Interviewer: What is the target?

Designer: It is a DUF1244 domain-containing protein from Qipengyuania, possibly just one domain of it. The binder is a helical minibinder of 78 residues.

Interviewer: These are the starting sequences.

Target: MDTNTDPLDQLDDAVAAQAFRRLVRHLRHRHDAQNIDLMGLSGFCRNCLADWIIDAGFEGDKLAARELIHGMPQAEWKETRQTPATDEQLARMEASVAKNRVD

Binder: SESKEIFRELLEKLVEAAEDGDEDKVMEILEEILEELLKRAKGSKEEIEKFMPSLKIMLDSNDNVDDMERLIEKFMKR

Predicted starting complex, target first:
Amino acid sequence: MDTNTDPLDQLDDAVAAQAFRRLVRHLRHRHDAQNIDLMGLSGFCRNCLADWIIDAGFEGDKLAARELIHGMPQAEWKETRQTPATDEQLARMEASVAKNRVD
Amino acid sequence: SESKEIFRELLEKLVEAAEDGDEDKVMEILEEILEELLKRAKGSKEEIEKFMPSLKIMLDSNDNVDDMERLIEKFMKR
């Protein structure tokens, strides 16, 4: 008997997929939240989502995955959406990354 | 300065390798950056080794050469 199953593991895949697509589109809309802001707050960002779909079996390369997540080529996102990081953003990202360890 | 130019050149190659999706090359260049930090930074070996995951995560989340250069410069100033 499996007594330690996380209820999230039983969520229907089609439901999880629709929620994921909504998350991705929401993050595209909220491009005012920079990837470095997301990293500083939560330890992951849009590019992490691209890595996660590759980990889950997406058969394209890293640039293709990033284009899928951003809704535009990575170079266009960098040029039109990404802004230079402030010192505060860098410091928050550094502190947040330390929290990602699961030791 | 010579230090700044060395790290800038390595970071430019690093970002290019990441943009190409060449993860083997990314890891090679990260090792070169580690070696240069061990020669030049004032921190302990342990502090320098703990910094490298932050640099990798920065690369994976926000692969901007100028921002990554500032991250290294801030680390080297302690």

Where does the binder sit?

Designer: Its third and fourth helices lie against target I36, L90, M93 and V97 and the loop around P84. Charged target residues, including K62, K78 and D87, border that site. All the structures and outcomes here are computed, and none is a laboratory measurement.

Interviewer: Take the statement that D to G at binder position 63, with K to R at 74, would impair recognition. True?

Designer: Not true; predicted recognition stays about steady. In the binder's loop, G63 gives up a salt bridge to target K78 but keeps the backbone hydrogen bond. In helix 4, R74 gains packing on target A91 and a salt bridge to E94. Loss and gain may cancel, and the starting design remains the current lead.

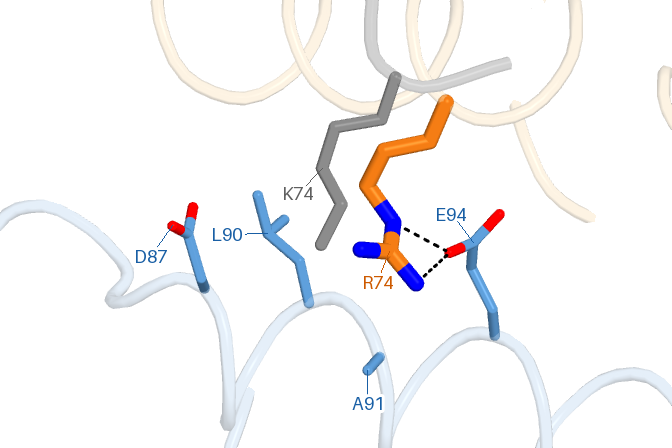
K to R at 74 near target D87, L90, A91 and E94, with the old side chain gray, the new one orange and target residues blue. The close-ups each come from a single predicted structure, whose polar contacts are dashed; some don't hold up in repeat predictions, and the text doesn't count them.

Interviewer: Should D to Y at 60, with N to S at 62, be considered a gain-of-binding variant?

Designer: No, it is predicted to lose binding. In helix 3, D60 forms a salt bridge with target K62, and N62 hydrogen-bonds to target Q82. Tyrosine removes the charge and serine shortens the reach, so either could matter. The variant cannot be placed reliably on the target.

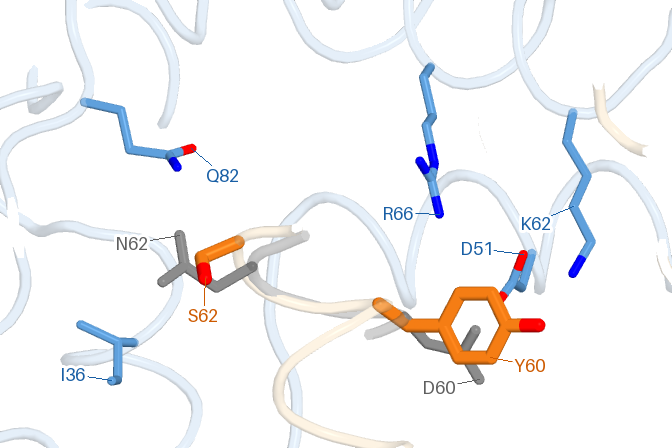
D to Y at 60 and N to S at 62, near target K62, R66 and Q82.

Interviewer: Would D to Q at 67 make the binder better?

Designer: Probably not; it looks worse. D67, in helix 4, rests against target P84 and A85 and hydrogen-bonds to the A85 backbone. The longer, neutral glutamine may suit that close fit poorly, though its placement is too uncertain to tell.

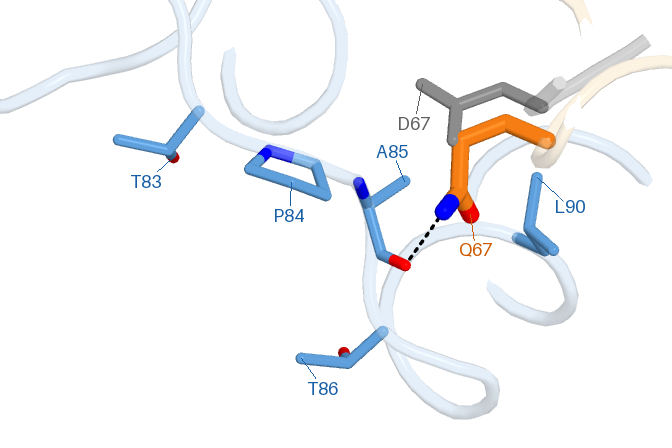
D to Q at 67, near target P84 and A85.

Interviewer: Is E to Q at 23, with D to I at 67, a stronger binder than the current lead?

Designer: No, it is predicted to be far weaker, with no dependable binding arrangement. Glutamine cannot keep the salt bridge from helix 2 to target K62, and isoleucine's side chain cannot hydrogen-bond to target A85. Both losses could contribute.

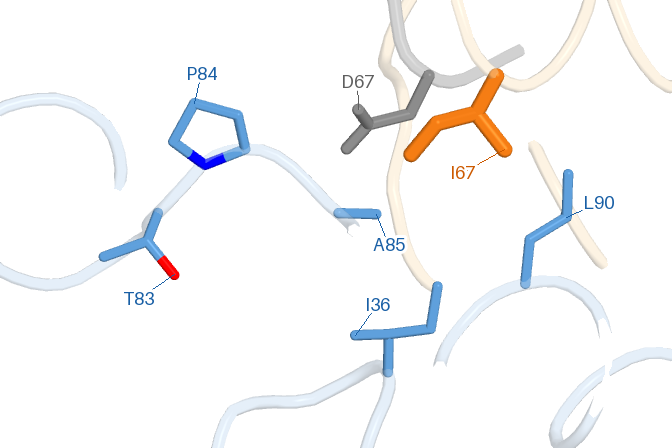
D to I at 67, near target P84, A85 and L90.

Interviewer: Does S to N at 61, with K to F at 74, make this binder stickier?

Designer: No, less sticky in the prediction. S61, in helix 3, only grazes target N35, M39, C45 and N47, while K74 makes little contact around target L90. The variant's position is uncertain, so its contacts offer no explanation.

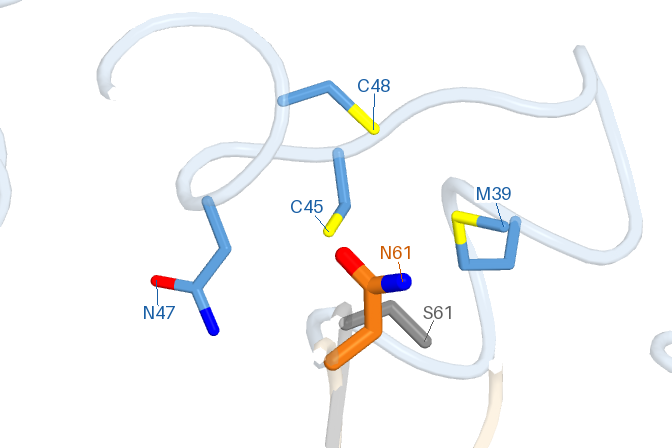
S to N at 61, near target M39, C45 and N47.

Interviewer: Suppose I say M to L at 58, with S to V at 61, would impair recognition. True?

Designer: Not true; predicted recognition improves greatly. L58, in helix 3, keeps methionine's packing on target L90 and M93 but lets go of I36. V61 now packs on target N35, I36, M39 and C45, plausibly filling a partly hydrophobic space that serine leaves open. The credit cannot be divided, and both mutations enter the current lead.

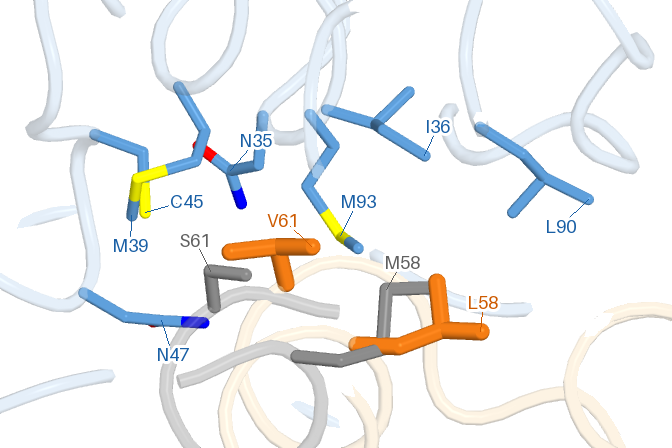
M to L at 58 and S to V at 61, among target I36, M39, L90 and M93.

Interviewer: Is I to T at 57 a gain-of-binding variant?

Designer: Yes, it is predicted to gain binding and becomes the current lead. Both side chains pack from helix 3 onto target M39, M93 and V97, so the contacts don't explain it. Threonine's smaller size or its hydroxyl may suit this spot.

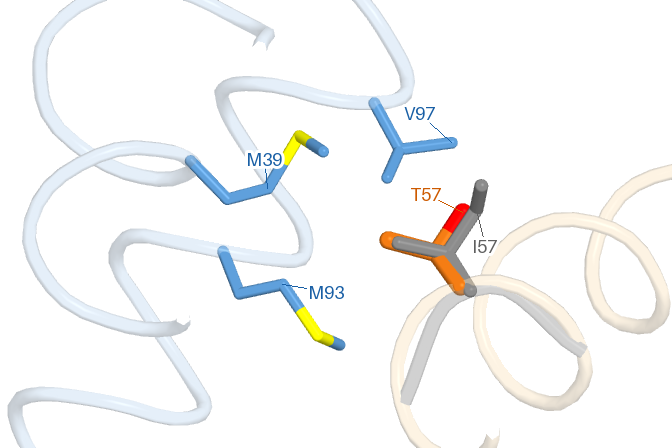
I to T at 57, beside target M39, M93 and V97.

Interviewer: Would N to Y at 62, with R to M at 78, improve the binder?

Designer: Probably not; it looks worse. Y62 keeps asparagine's contacts with target Q82 and T83 and reaches Q34, I36 and A85 too. But the binder's last residue loses its salt bridge to target E94, and binder K74 loses one to target D87. Those losses may outweigh the extra packing.

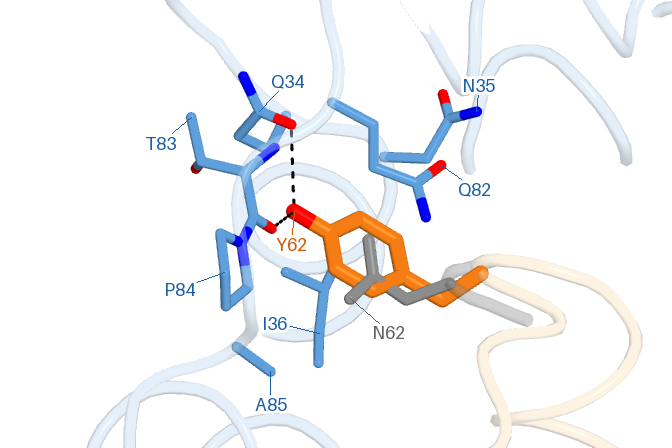
N to Y at 62, near target Q34, I36, Q82 and T83.

Interviewer: Is E to D at 23, with D to G at 63, stronger than the current lead?

Designer: Yes, it is modelled as stronger, and both mutations carry forward. D23 keeps the salt bridge to target K62, while G63 retains only its backbone bond to target K78. Binder V61 and N62 gain backbone hydrogen bonds to target N47 and Q82, though they lose contacts with C45 and T83. Glycine may let the loop settle differently, but its effect isn't isolated.

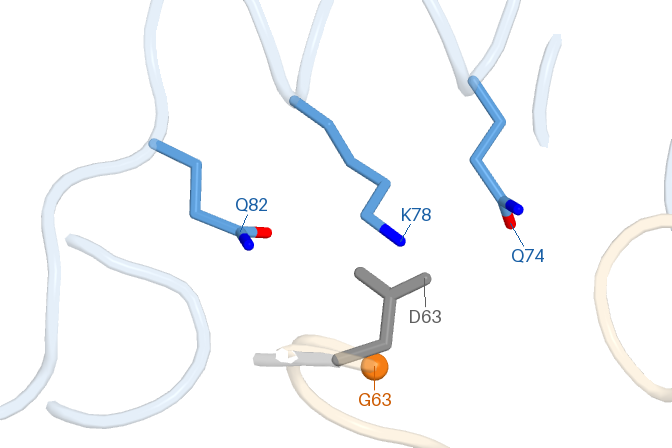
D to G at 63, near target Q74, K78 and Q82.

Interviewer: Does E to N at 35, with G to A at 63, make it stickier?

Designer: No, it is expected to be less sticky. Binder position 35, in helix 2, has no lasting target contact either way, and A63 keeps the backbone bond to target K78. Alanine might restrict the loop, but the contacts show no cause.

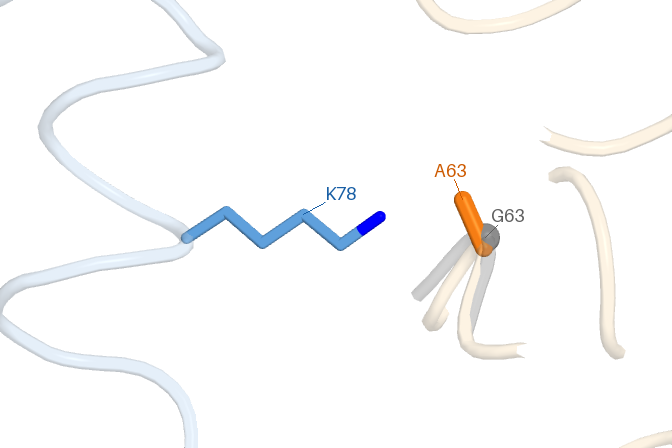
G to A at 63, beside target K78.

Interviewer: G to Q at 21, with P to E at 53, would impair recognition. True?

Designer: Not true; computed recognition improves, giving a new current lead. In a binder loop, Q21 reaches a patch that glycine misses, packing on target D61 and L63 and hydrogen-bonding to D61 and the K62 backbone. In helix 3, proline only brushes target V97, whereas E53 forms a salt bridge with target R101. Either gain may offset the salt bridge that binder D23 loses.

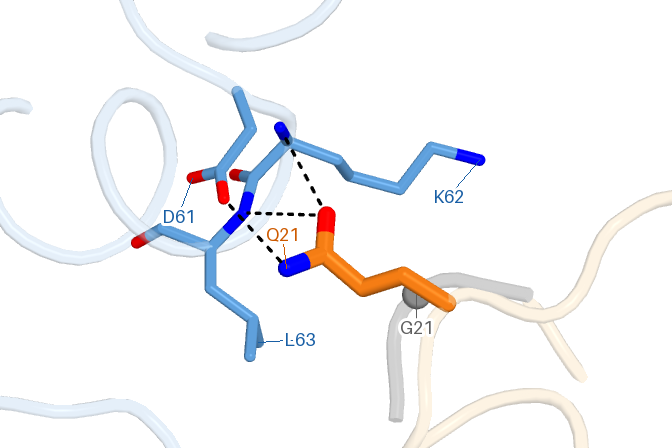
G to Q at 21, beside target D61, K62 and L63.

Interviewer: Should F to N at 51, with T to I at 57, count as gaining binding?

Designer: No, it loses binding in the prediction. Position 51, in helix 3, hardly meets target E94 either way, and I57 packs on the same residues as threonine. New salt bridges appear elsewhere, but binder V61 loses its bond to target N47, and D67 its packing on target P84. This fits the earlier preference for threonine, although N51 could contribute.

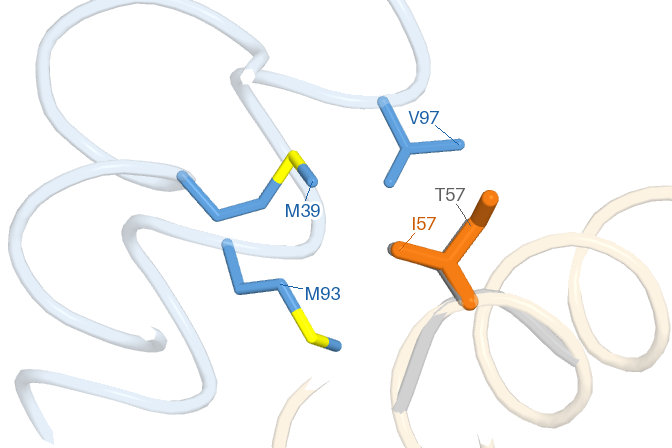
T to I at 57, beside target M39, M93 and V97.

Interviewer: Would K to F at 74 alone make the binder better?

Designer: Probably not; it looks unchanged. The ring packs on target D87 and L90, where lysine only skims D87, yet brings no clear predicted benefit. The current lead keeps lysine.

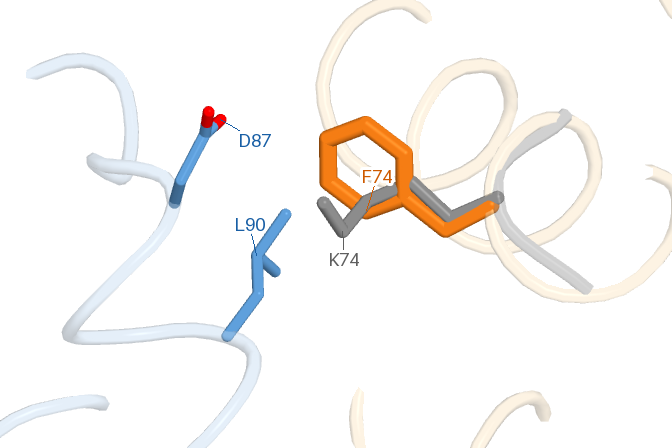
K to F at 74, beside target D87 and L90.

Interviewer: Is G to L at 63 a stronger binder than the current lead?

Designer: No, it is predicted to be weaker. Leucine keeps the backbone bond to target K78 and adds packing on target Q74. As with alanine, I suspect glycine's backbone freedom is worth more here than a side chain.

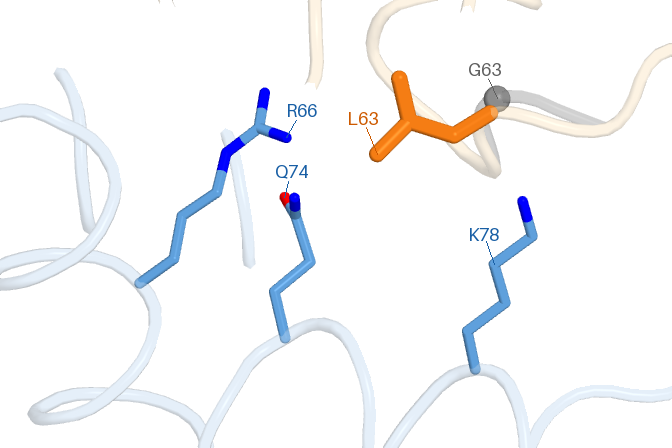
G to L at 63, near target R66, Q74 and K78.

Interviewer: Does T to V at 57, with L to R at 71, make it stickier?

Designer: No, far less sticky as modelled. V57 keeps target M39 and V97 but loses M93. In helix 4, R71 stays on target L90 and trades packing on E94 for a salt bridge, while binder R70 loses its packing on L90. The hydrophobic patch may be less well covered, through either mutation.

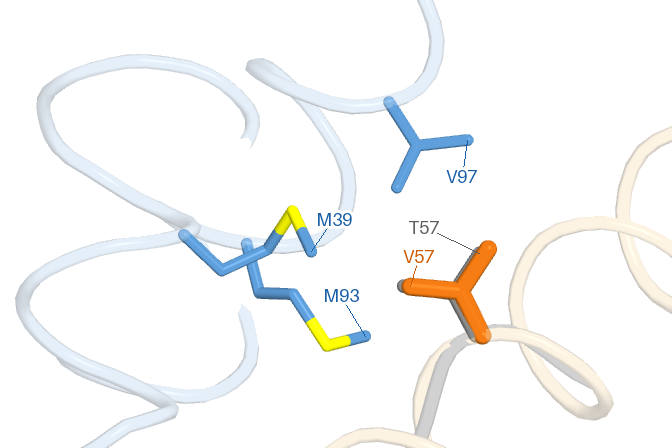
T to V at 57, near target M39, M93 and V97.

Interviewer: V to A at 61, with N to Q at 62, would impair recognition. True?

Designer: True, predicted recognition is badly impaired. A61 makes backbone bonds to target N35 and N47 but loses valine's packing on N35, I36 and M39. Q62 keeps target Q82 and adds contacts with I36 and T83. The lost packing seems the likelier cause, though the mutations aren't separated.

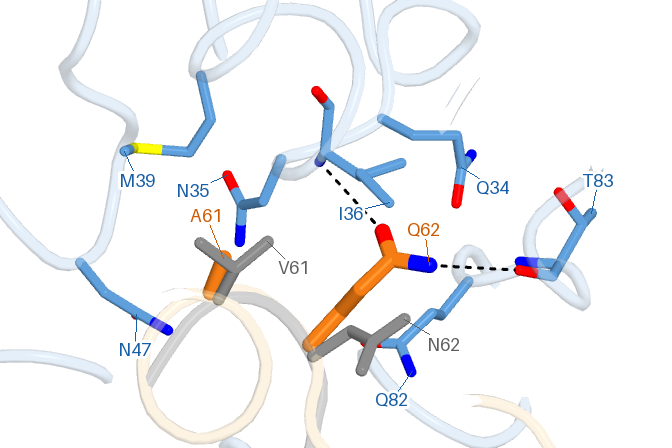
V to A at 61 and N to Q at 62, near target N35, I36, M39 and Q82.

Interviewer: Is E to L at 53, with L to F at 58, a gain-of-binding variant?

Designer: No, it is predicted to lose a great deal of binding. L53 forfeits the salt bridge to target R101. F58 adds target I36 to its packing on L90 and M93, but binder T57, N62 and G63 all lose contacts. The bulky ring may push the helix out of place.

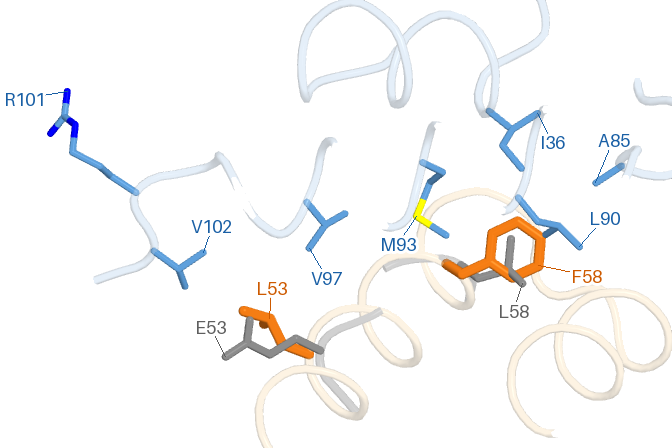
E to L at 53 and L to F at 58, near target I36, L90, M93 and R101.

Interviewer: Which design is best overall?

Designer: The current lead, with Q21, D23, E53, T57, L58, V61 and G63. It is predicted to bind far better than the start, with a confidently modelled interface.

Final sequence: SESKEIFRELLEKLVEAAEDQDDDKVMEILEEILEELLKRAKGSKEEIEKFMESLKTLLDVNGNVDDMERLIEKFMKR

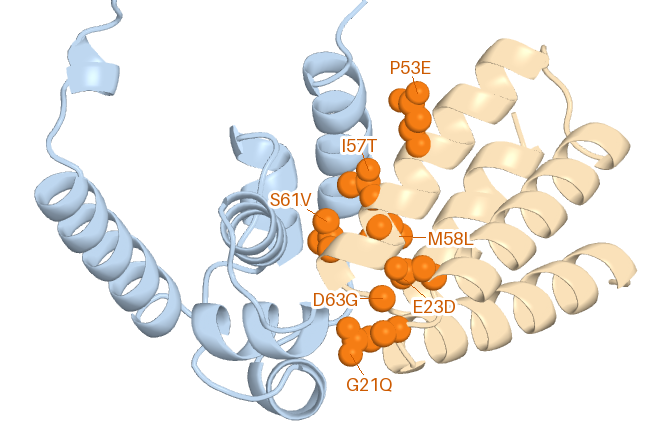
The final complex, with the target pale blue, the binder pale orange and side chains that differ from the start as orange spheres.

Interviewer: What does this target want from a binder?

Designer: The predictions favor compact side chains on its hydrophobic patch: threonine at binder position 57 against target M39, M93 and V97, leucine at 58 against L90 and M93, and valine at 61 against I36 and M39. Binder L71 also covers target L90.

Around that patch, they favor polar partners: binder D67 and R70 at the target's A85 backbone, Q21 at target D61, and E19 and E53 facing target K78 and R101. Binder D60, N62 and a flexible G63 supply backbone hydrogen bonds.

They discourage replacing D67 or putting leucine at 63. With less certainty, since the mutations come in pairs, they also discourage a ring at 58, alanine or asparagine at 61, and arginine at 71. Extra contacts alone do not ensure better predicted binding.